# Editing an antibody Fv against a bacterial UPF0033 domain-containing protein

This site on a bacterial UPF0033 domain-containing protein posed a mixed chemical problem. Exposed strand backbone, charged side chains and hydrophobic patches lay close together, and any polar group that a binder buries needs a partner to replace its lost water. Every structure and binding outcome described here was computed, not measured.

Target sequence: MTQGPKVVNPDKHIDCIGLFCPMPIVKTREAMREMVLGQVLEMLSDDPGSDPDMRVWAERSGNELLEVSRARAIYRFLVRKTR

Starting Fv: VH: EVQLVESGGGLVQPGGSLRLSCAASGFTFSSYLMNWVRQAPGKGLEWVGEIWDKVLSYTTHYAESVKGRFTISRDDSKNSLYLQMNSLKTEDTAVYYCAREEVYTVTAGGITYTDFPWGQGTTVTVSS VL: DIVMTQTPLSLSVTPGQPASISCKSSQSRHEDRLAMLINWVLQKPGQSPQRLIYEASNRDSGVPDRFSGSGSGTDFTLKISRVEAEDVGVYYCMQTLTPITFGQGTKLEIK

Structure prediction before any mutation:
Amino acid sequence: MTQGPKVVNPDKHIDCIGLFCPMPIVKTREAMREMVLGQVLEMLSDDPGSDPDMRVWAERSGNELLEVSRARAIYRFLVRKTR
Amino acid sequence: EVQLVESGGGLVQPGGSLRLSCAASGFTFSSYLMNWVRQAPGKGLEWVGEIWDKVLSYTTHYAESVKGRFTISRDDSKNSLYLQMNSLKTEDTAVYYCAREEVYTVTAGGITYTDFPWGQGTTVTVSS
Amino acid sequence: DIVMTQTPLSLSVTPGQPASISCKSSQSRHEDRLAMLINWVLQKPGQSPQRLIYEASNRDSGVPDRFSGSGSGTDFTLKISRVEAEDVGVYYCMQTLTPITFGQGTKLEIK
Repeated sequence: MTQGPKVVNPDKHIDCIGLFCPMPIVKTREAMREMVLGQVLEMLSDDPGSDPDMRVWAERSGNELLEVSRARAIYRFLVRKTR
Repeated sequence: EVQLVESGGGLVQPGGSLRLSCAASGFTFSSYLMNWVRQAPGKGLEWVGEIWDKVLSYTTHYAESVKGRFTISRDDSKNSLYLQMNSLKTEDTAVYYCAREEVYTVTAGGITYTDFPWGQGTTVTVSS
Repeated sequence: DIVMTQTPLSLSVTPGQPASISCKSSQSRHEDRLAMLINWVLQKPGQSPQRLIYEASNRDSGVPDRFSGSGSGTDFTLKISRVEAEDVGVYYCMQTLTPITFGQGTKLEIK
């Protein structure tokens, strides 16, 4: 029995497709500044370096990386603002 | 569980039109890119086109063989994917499958999963 | 468009013997990442296609370990170490960049 991902409705969406390191992280930081605690950001990137970068950024910033998904070459990150 | 059910296939004359539907359940339809893939009798698989989700502006792309004749649309409120086929040719005769985009997911607890769901297909026959 | 070329197009195999199917992509700007985008699917008689291998080398859930995938760059291979009667069908390699493209298919039959 295959379980699909839980539905998490993001509060804010940013599209970083076509951007390279460090721009997806920069855009994530900018978006998070405008969010309230508990809200969820969705970020899309086609730079494979975004996967390790987002993991490191979430850990260091104290925000919660809820999910990383990849479809084709596009990564989708769900991050909860916790700090 | 993910289910995709195609309908609307049938017999149509060359030059005619037909609209296929794909009913989706078991996942948040509005969050996924969807595909149409076809298979002519005794032939291999051929991608027909795709439609992206709302976040990516419902962008569509089509195989050259159908561009200008086929239109993919979706209605997220009805969990439904559509294929409008116009100016049909005998070479459009095929089983038509809908398929959700393939995904690979890692959750916060390190749980991974991956899935690439396909429907069972609906048959279109274009014949005089 | 990335063209996927399978060889052979047909295999007739004695049960218990190995089988090998080759899939080669045309040259593309995505060669360095293509392996992560390669699936092998099996279409058994009368059924819709089902994924066997994803990311060129990972078996899908429930796929027997006699199936293995490998490859990098533009060259990919599916191997079956000991063919069984249930393995009959048409095997396709596919790549998932838009436009999605499939190999021509390899029909596997039991001799």

Numbering is sequential along each chain and follows no antibody scheme.

In the starting model, the heavy-chain CDR-H3 formed backbone hydrogen bonds with target Val68 and Arg70. Heavy-chain Glu50 made a salt bridge with target Arg72, and light-chain Glu55 made one with target Arg70. Each design was built on and compared with the baseline, meaning the best design up to that point.

## Heavy-chain Asp53 to Glu

Editing heavy-chain Asp53 to Glu yielded a binder predicted to be about equivalent to the baseline, and the edit was not kept. Neither acid made a lasting target contact from this CDR-H2 position, so the extra methylene probably had nothing to reach.

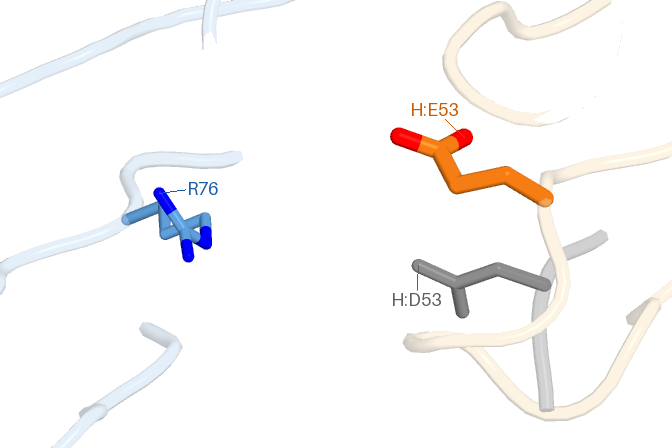
Heavy-chain Asp53 to Glu, with the old side chain in gray, the new one in orange and target Arg76 in blue. Only one of the repeated predictions is pictured each time, with dashes for its possible hydrogen bonds; the description keeps to bonds found in a majority of the models.

## Heavy-chain Tyr104 to Trp

With heavy-chain Tyr104 changed to Trp, the predicted hold on the target was looser, so Tyr stayed. This CDR-H3 residue had paired with target Arg70 backbone to backbone. The variant could not be placed reliably on the target, so it remained a guess that the bulkier indole disturbed the pairing.

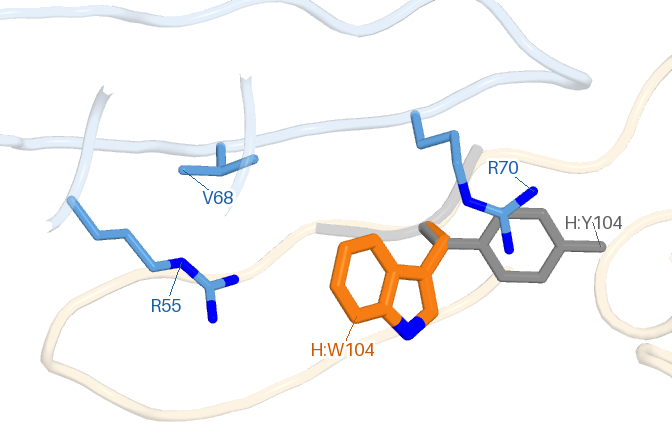
Heavy-chain Tyr104 to Trp, with target Arg55, Val68 and Arg70.

## Light-chain Thr96 to Ile

The computed affinity of the light-chain Thr96 to Ile design came out behind, and the baseline stood. In CDR-L3, Thr had rested against target Arg72, while the Ile design gave no trustworthy complex. Either the added bulk or the lost hydroxyl could have been responsible.

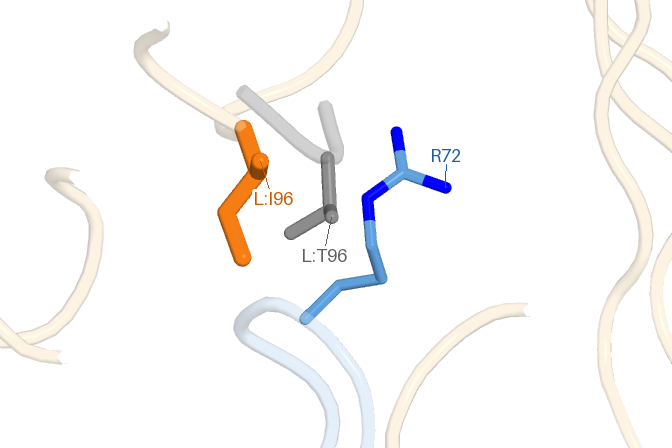
Light-chain Thr96 to Ile, with target Arg72.

## Light-chain Leu37 to Phe

Light-chain Leu37 to Phe seemed to help predicted binding, and this design became the baseline. From CDR-L1, Leu had touched only target Arg72, whereas Phe lay against Arg70, Arg72 and Ala73. A flat ring suits both the aliphatic stem and the guanidinium face of arginine, which plausibly explained the gain.

Nearby, heavy-chain Leu33 picked up target Ala71. Heavy-chain Asn35 lost its hydrogen bond to target Arg72, and light-chain Thr98 now bonded to that arginine through its backbone.

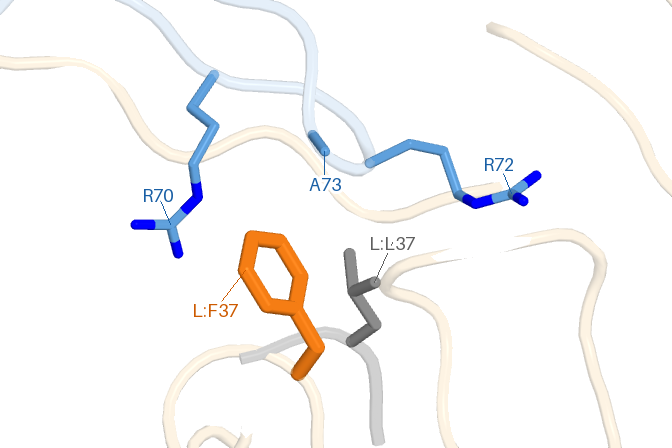
Light-chain Leu37 to Phe, with target Arg70, Arg72 and Ala73.

## Heavy-chain Glu50 to Arg

Heavy-chain Glu50 to Arg appeared to impair modelled binding severely and was dropped. The CDR-H2 glutamate had formed a salt bridge with target Arg72, and no dependable binding mode emerged for the variant. Reversing the charge probably turned an attraction into a repulsion.

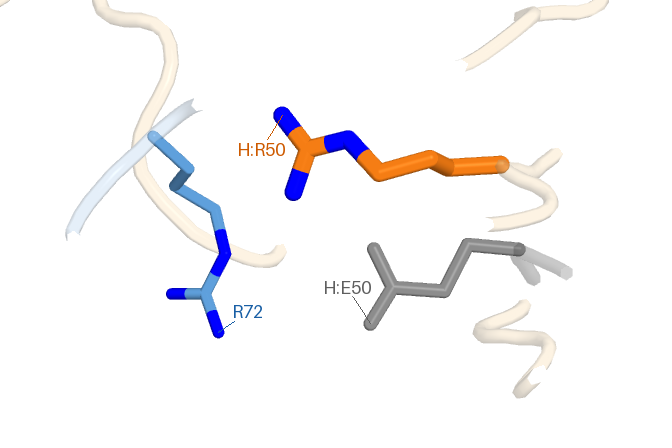
Heavy-chain Glu50 to Arg, with target Arg72.

## Heavy-chain Tyr32 to Ala

The heavy-chain Tyr32 to Ala design was predicted to associate far less readily than the baseline and was set aside. The CDR-H1 ring had leaned on target Pro5, and without it the model found no convincing orientation. Truncation may have cost support for the loop as well as that contact.

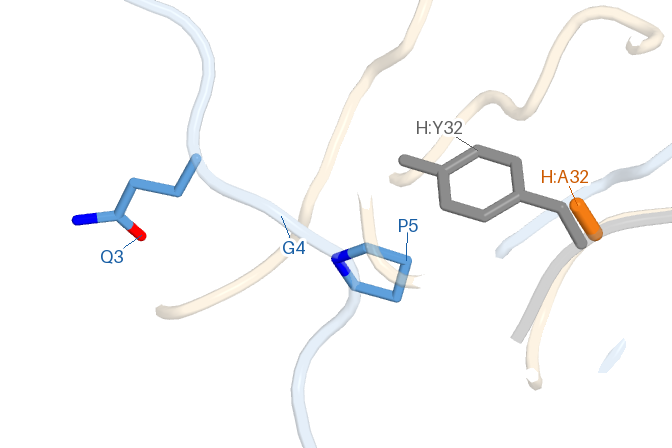
Heavy-chain Tyr32 to Ala, with target Gln3, Gly4 and Pro5.

## Heavy-chain Tyr32 to Leu and Glu101 to Asp

Heavy-chain Tyr32 to Leu and Glu101 to Asp together yielded a binder expected to roughly match the baseline, and neither edit was retained. Leu gave up the contact with target Pro5. In CDR-H3, Asp kept Glu's packing against target Arg72 and added a salt bridge, while several neighbouring contacts shifted.

A gain may have offset a loss, or Leu may have supplied enough bulk where Ala had not. The paired edits could not separate these readings.

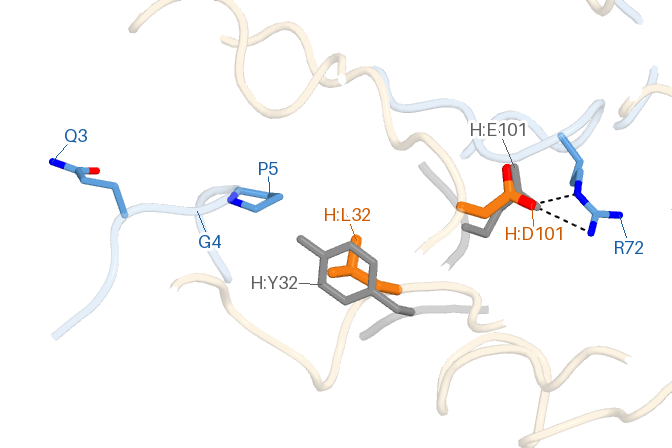
Heavy-chain Tyr32 to Leu and Glu101 to Asp, with target Gln3, Gly4, Pro5 and Arg72.

## Heavy-chain Glu101 to Tyr and light-chain Met36 to Glu

With heavy-chain Glu101 to Tyr and light-chain Met36 to Glu, the predicted hold was firmer, and both edits entered the baseline. Tyr packed against target Arg72, as its predecessor had. In CDR-L1, Glu replaced Met's simple packing on target Arg70 with a salt bridge and a backbone hydrogen bond, although it sat near the like charge of target Asp51.

Light-chain Arg29 also gained contact with target Phe20, and light-chain His30 and Arg33 with target Pro48, while the light chain lost some contacts to target Arg72. The new charge pair was an attractive explanation, but neither edit was tested alone.

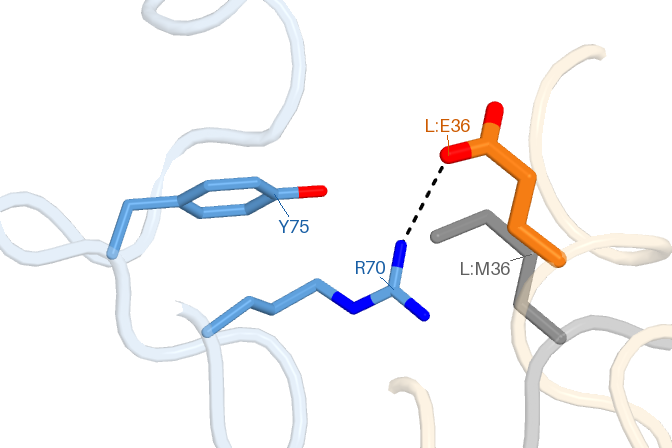
Light-chain Met36 to Glu, with target Arg70 and Tyr75.

## Heavy-chain Tyr104 to Glu

The modelled affinity of the heavy-chain Tyr104 to Glu design came out ahead, making it the new baseline. Glu preserved the backbone hydrogen bond with target Arg70 and exchanged ring packing for a salt bridge. Taken with the Trp result, this suggested that complementary charge served better here than aromatic bulk, even though light-chain Arg33 now lay near the same target arginine.

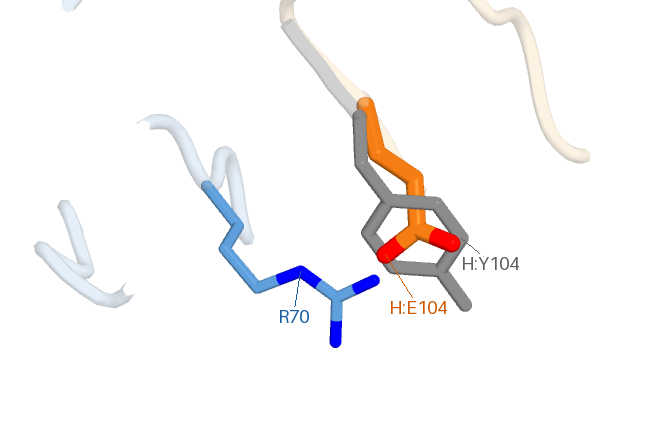
Heavy-chain Tyr104 to Glu, with target Arg70.

## Heavy-chain Ser31 to Leu

Heavy-chain Ser31 to Leu seemed to do essentially nothing for predicted binding and was left out. Ser had made no consistent contact from CDR-H1, whereas Leu touched target Pro5, Lys6 and Val7. These contacts brought no evident benefit, perhaps because a segment so near the target's N-terminus was mobile.

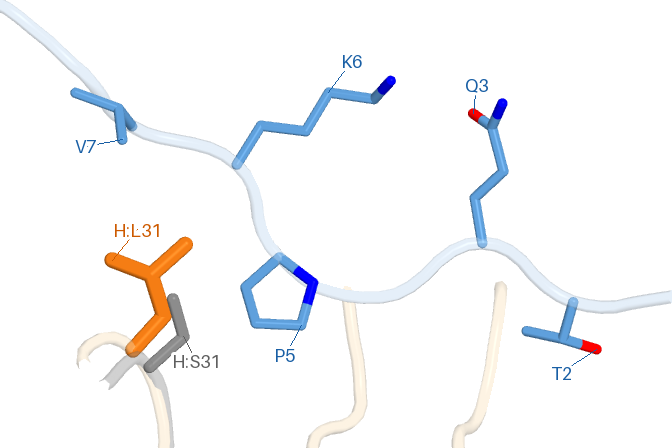
Heavy-chain Ser31 to Leu, with target Thr2, Gln3, Pro5, Lys6 and Val7.

## Light-chain Phe37 to Glu

Light-chain Phe37 to Glu appeared to weaken computed binding greatly, so Phe remained. The ring had covered target Arg70 and Ala73. Glu still touched Ala73, hydrogen-bonded to its backbone and formed a salt bridge with Arg70, although light-chain Arg33 lost its bond to target Pro48.

The contacts alone did not explain so large a drop. Target Arg70 already had heavy-chain Glu104 and light-chain Glu36 and Glu55 as partners, so another carboxylate may have crowded like charges and cost more to desolvate than it returned.

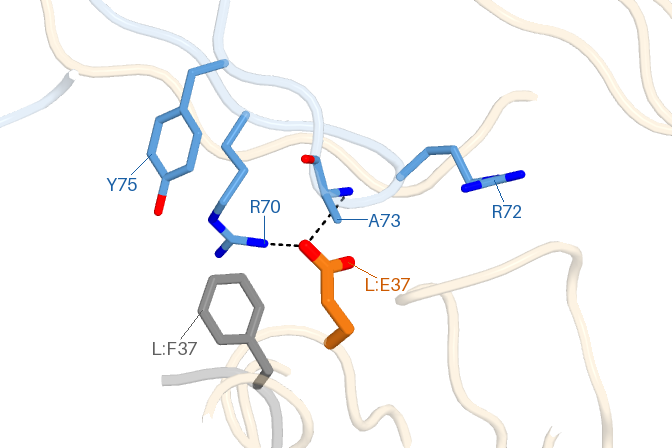
Light-chain Phe37 to Glu, with target Arg70, Arg72, Ala73 and Tyr75.

## Light-chain Thr96 to Ala

Light-chain Thr96 to Ala yielded a much looser binder in the prediction and was discarded. Both residues only grazed target Arg72 and Ala73, so direct contacts offered no explanation. Since Ile had also fared worse, the threonine's hydroxyl or exact size may have helped shape CDR-L3.

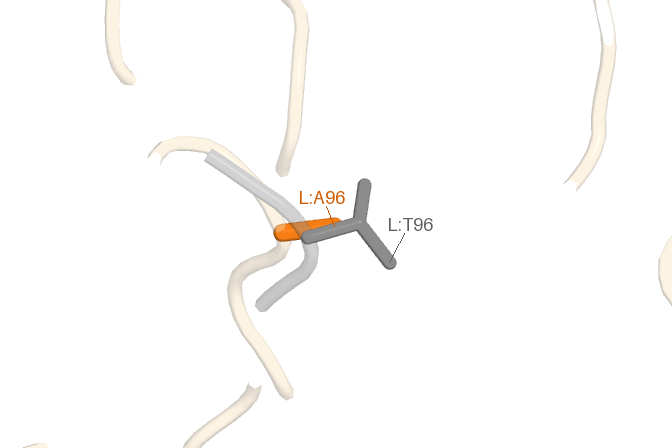
Light-chain Thr96 to Ala, with no target residue near enough to be drawn.

## Heavy-chain Glu50 to Pro and light-chain Leu97 to Val

With heavy-chain Glu50 to Pro and light-chain Leu97 to Val, the expected hold was far looser, and neither edit was kept. Glu had paired with target Arg72, while the CDR-L3 leucine had merely brushed target Pro48, Arg72 and Ala73. The variant's placement was too uncertain to interpret. Losing the salt bridge was the likelier cause, given the earlier Arg result, but Val could have contributed.

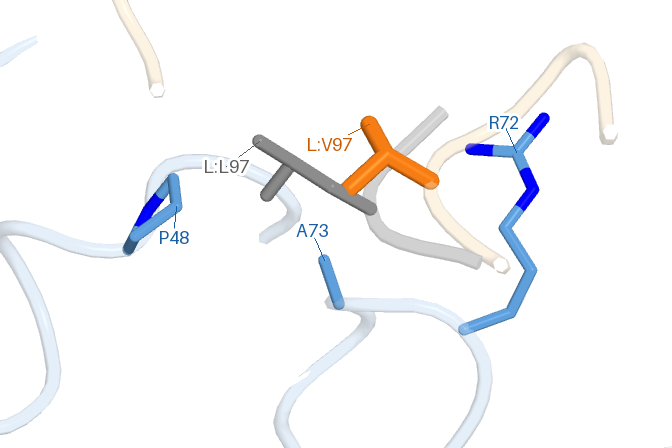
Light-chain Leu97 to Val, overlaid on the earlier design's pose, with target Pro48, Arg72 and Ala73.

## Heavy-chain Tyr32 to Pro

The predicted affinity of the heavy-chain Tyr32 to Pro design fell far behind, leaving the baseline unchanged. By then Tyr only skimmed target Gln3, yet the variant gave no credible complex. With Ala also poor and Leu tolerated in a paired design, this position may have needed a bulky residue to support CDR-H1.

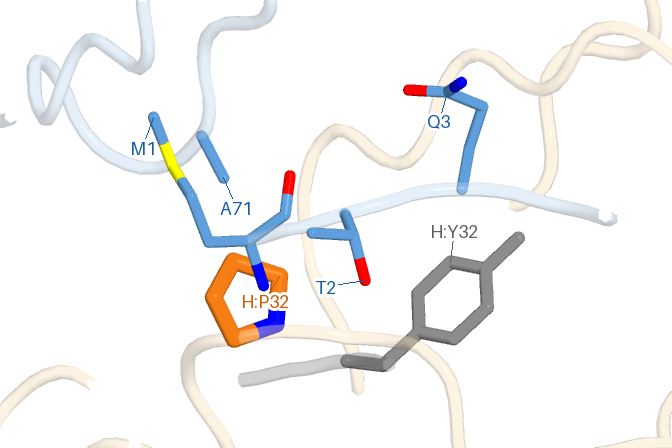
Heavy-chain Tyr32 to Pro, overlaid on the earlier design's pose, with target Met1, Thr2, Gln3 and Ala71.

## Heavy-chain Leu33 to Glu

Heavy-chain Leu33 to Glu seemed to hurt modelled binding badly and was not adopted. This CDR-H1 leucine had sat against target Ala71, and the variant settled into no clear binding mode. A carboxylate was probably a poor match for that nonpolar contact, despite target Arg72 being next in the chain.

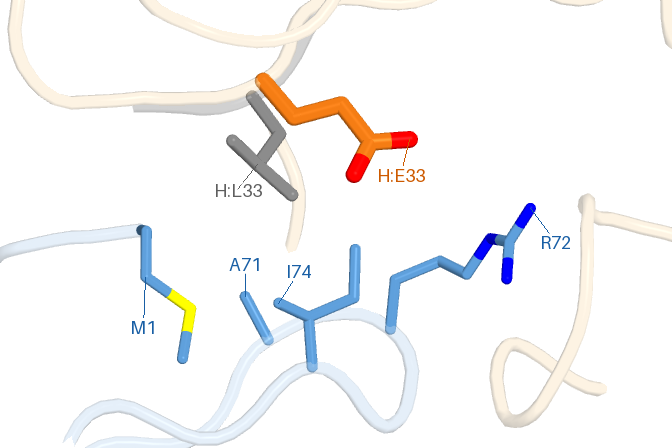
Heavy-chain Leu33 to Glu, overlaid on the earlier design's pose, with target Met1, Ala71, Arg72 and Ile74.

## The resulting Fv and its interface

The best design combined light-chain Met36 to Glu and Leu37 to Phe with heavy-chain Glu101 to Tyr and Tyr104 to Glu. Its predicted binding ranked far above that of the start, and its interface was modelled with confidence.

Final Fv: VH: EVQLVESGGGLVQPGGSLRLSCAASGFTFSSYLMNWVRQAPGKGLEWVGEIWDKVLSYTTHYAESVKGRFTISRDDSKNSLYLQMNSLKTEDTAVYYCARYEVETVTAGGITYTDFPWGQGTTVTVSS VL: DIVMTQTPLSLSVTPGQPASISCKSSQSRHEDRLAEFINWVLQKPGQSPQRLIYEASNRDSGVPDRFSGSGSGTDFTLKISRVEAEDVGVYYCMQTLTPITFGQGTKLEIK

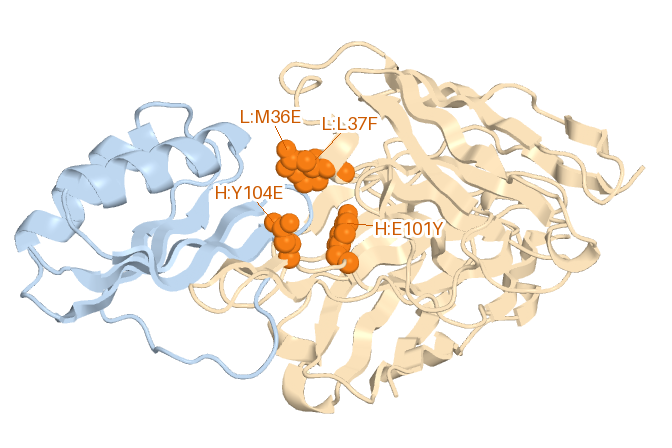
The whole final complex, with the target in pale blue, the binder in pale orange and side chains that differ from the start as orange spheres.

The predictions favored an interface organized around target Arg70 and Arg72. Arg70 took acids at heavy-chain 104 and light-chain 36 and 55, with an aromatic ring at light-chain 37. Arg72 took an acid at heavy-chain 50 and packing from heavy-chain Tyr101 and light-chain Pro99. Around them, heavy-chain Glu104 and Val106 paired with the target's strand backbone. Hydrophobic heavy-chain residues supplied further packing: Leu33 on target Ala71, and Trp52, Val55 and Leu56 over target Ile17, Leu44 and Ile74.

The predictions also favored keeping light-chain Thr96 and a bulky heavy-chain residue 32, however slight their contacts looked. They disfavored losing the acid at heavy-chain 50, placing Trp at heavy-chain 104, and putting Glu at light-chain 37 or heavy-chain 33, where this target appeared to prefer nonpolar packing even beside its arginines.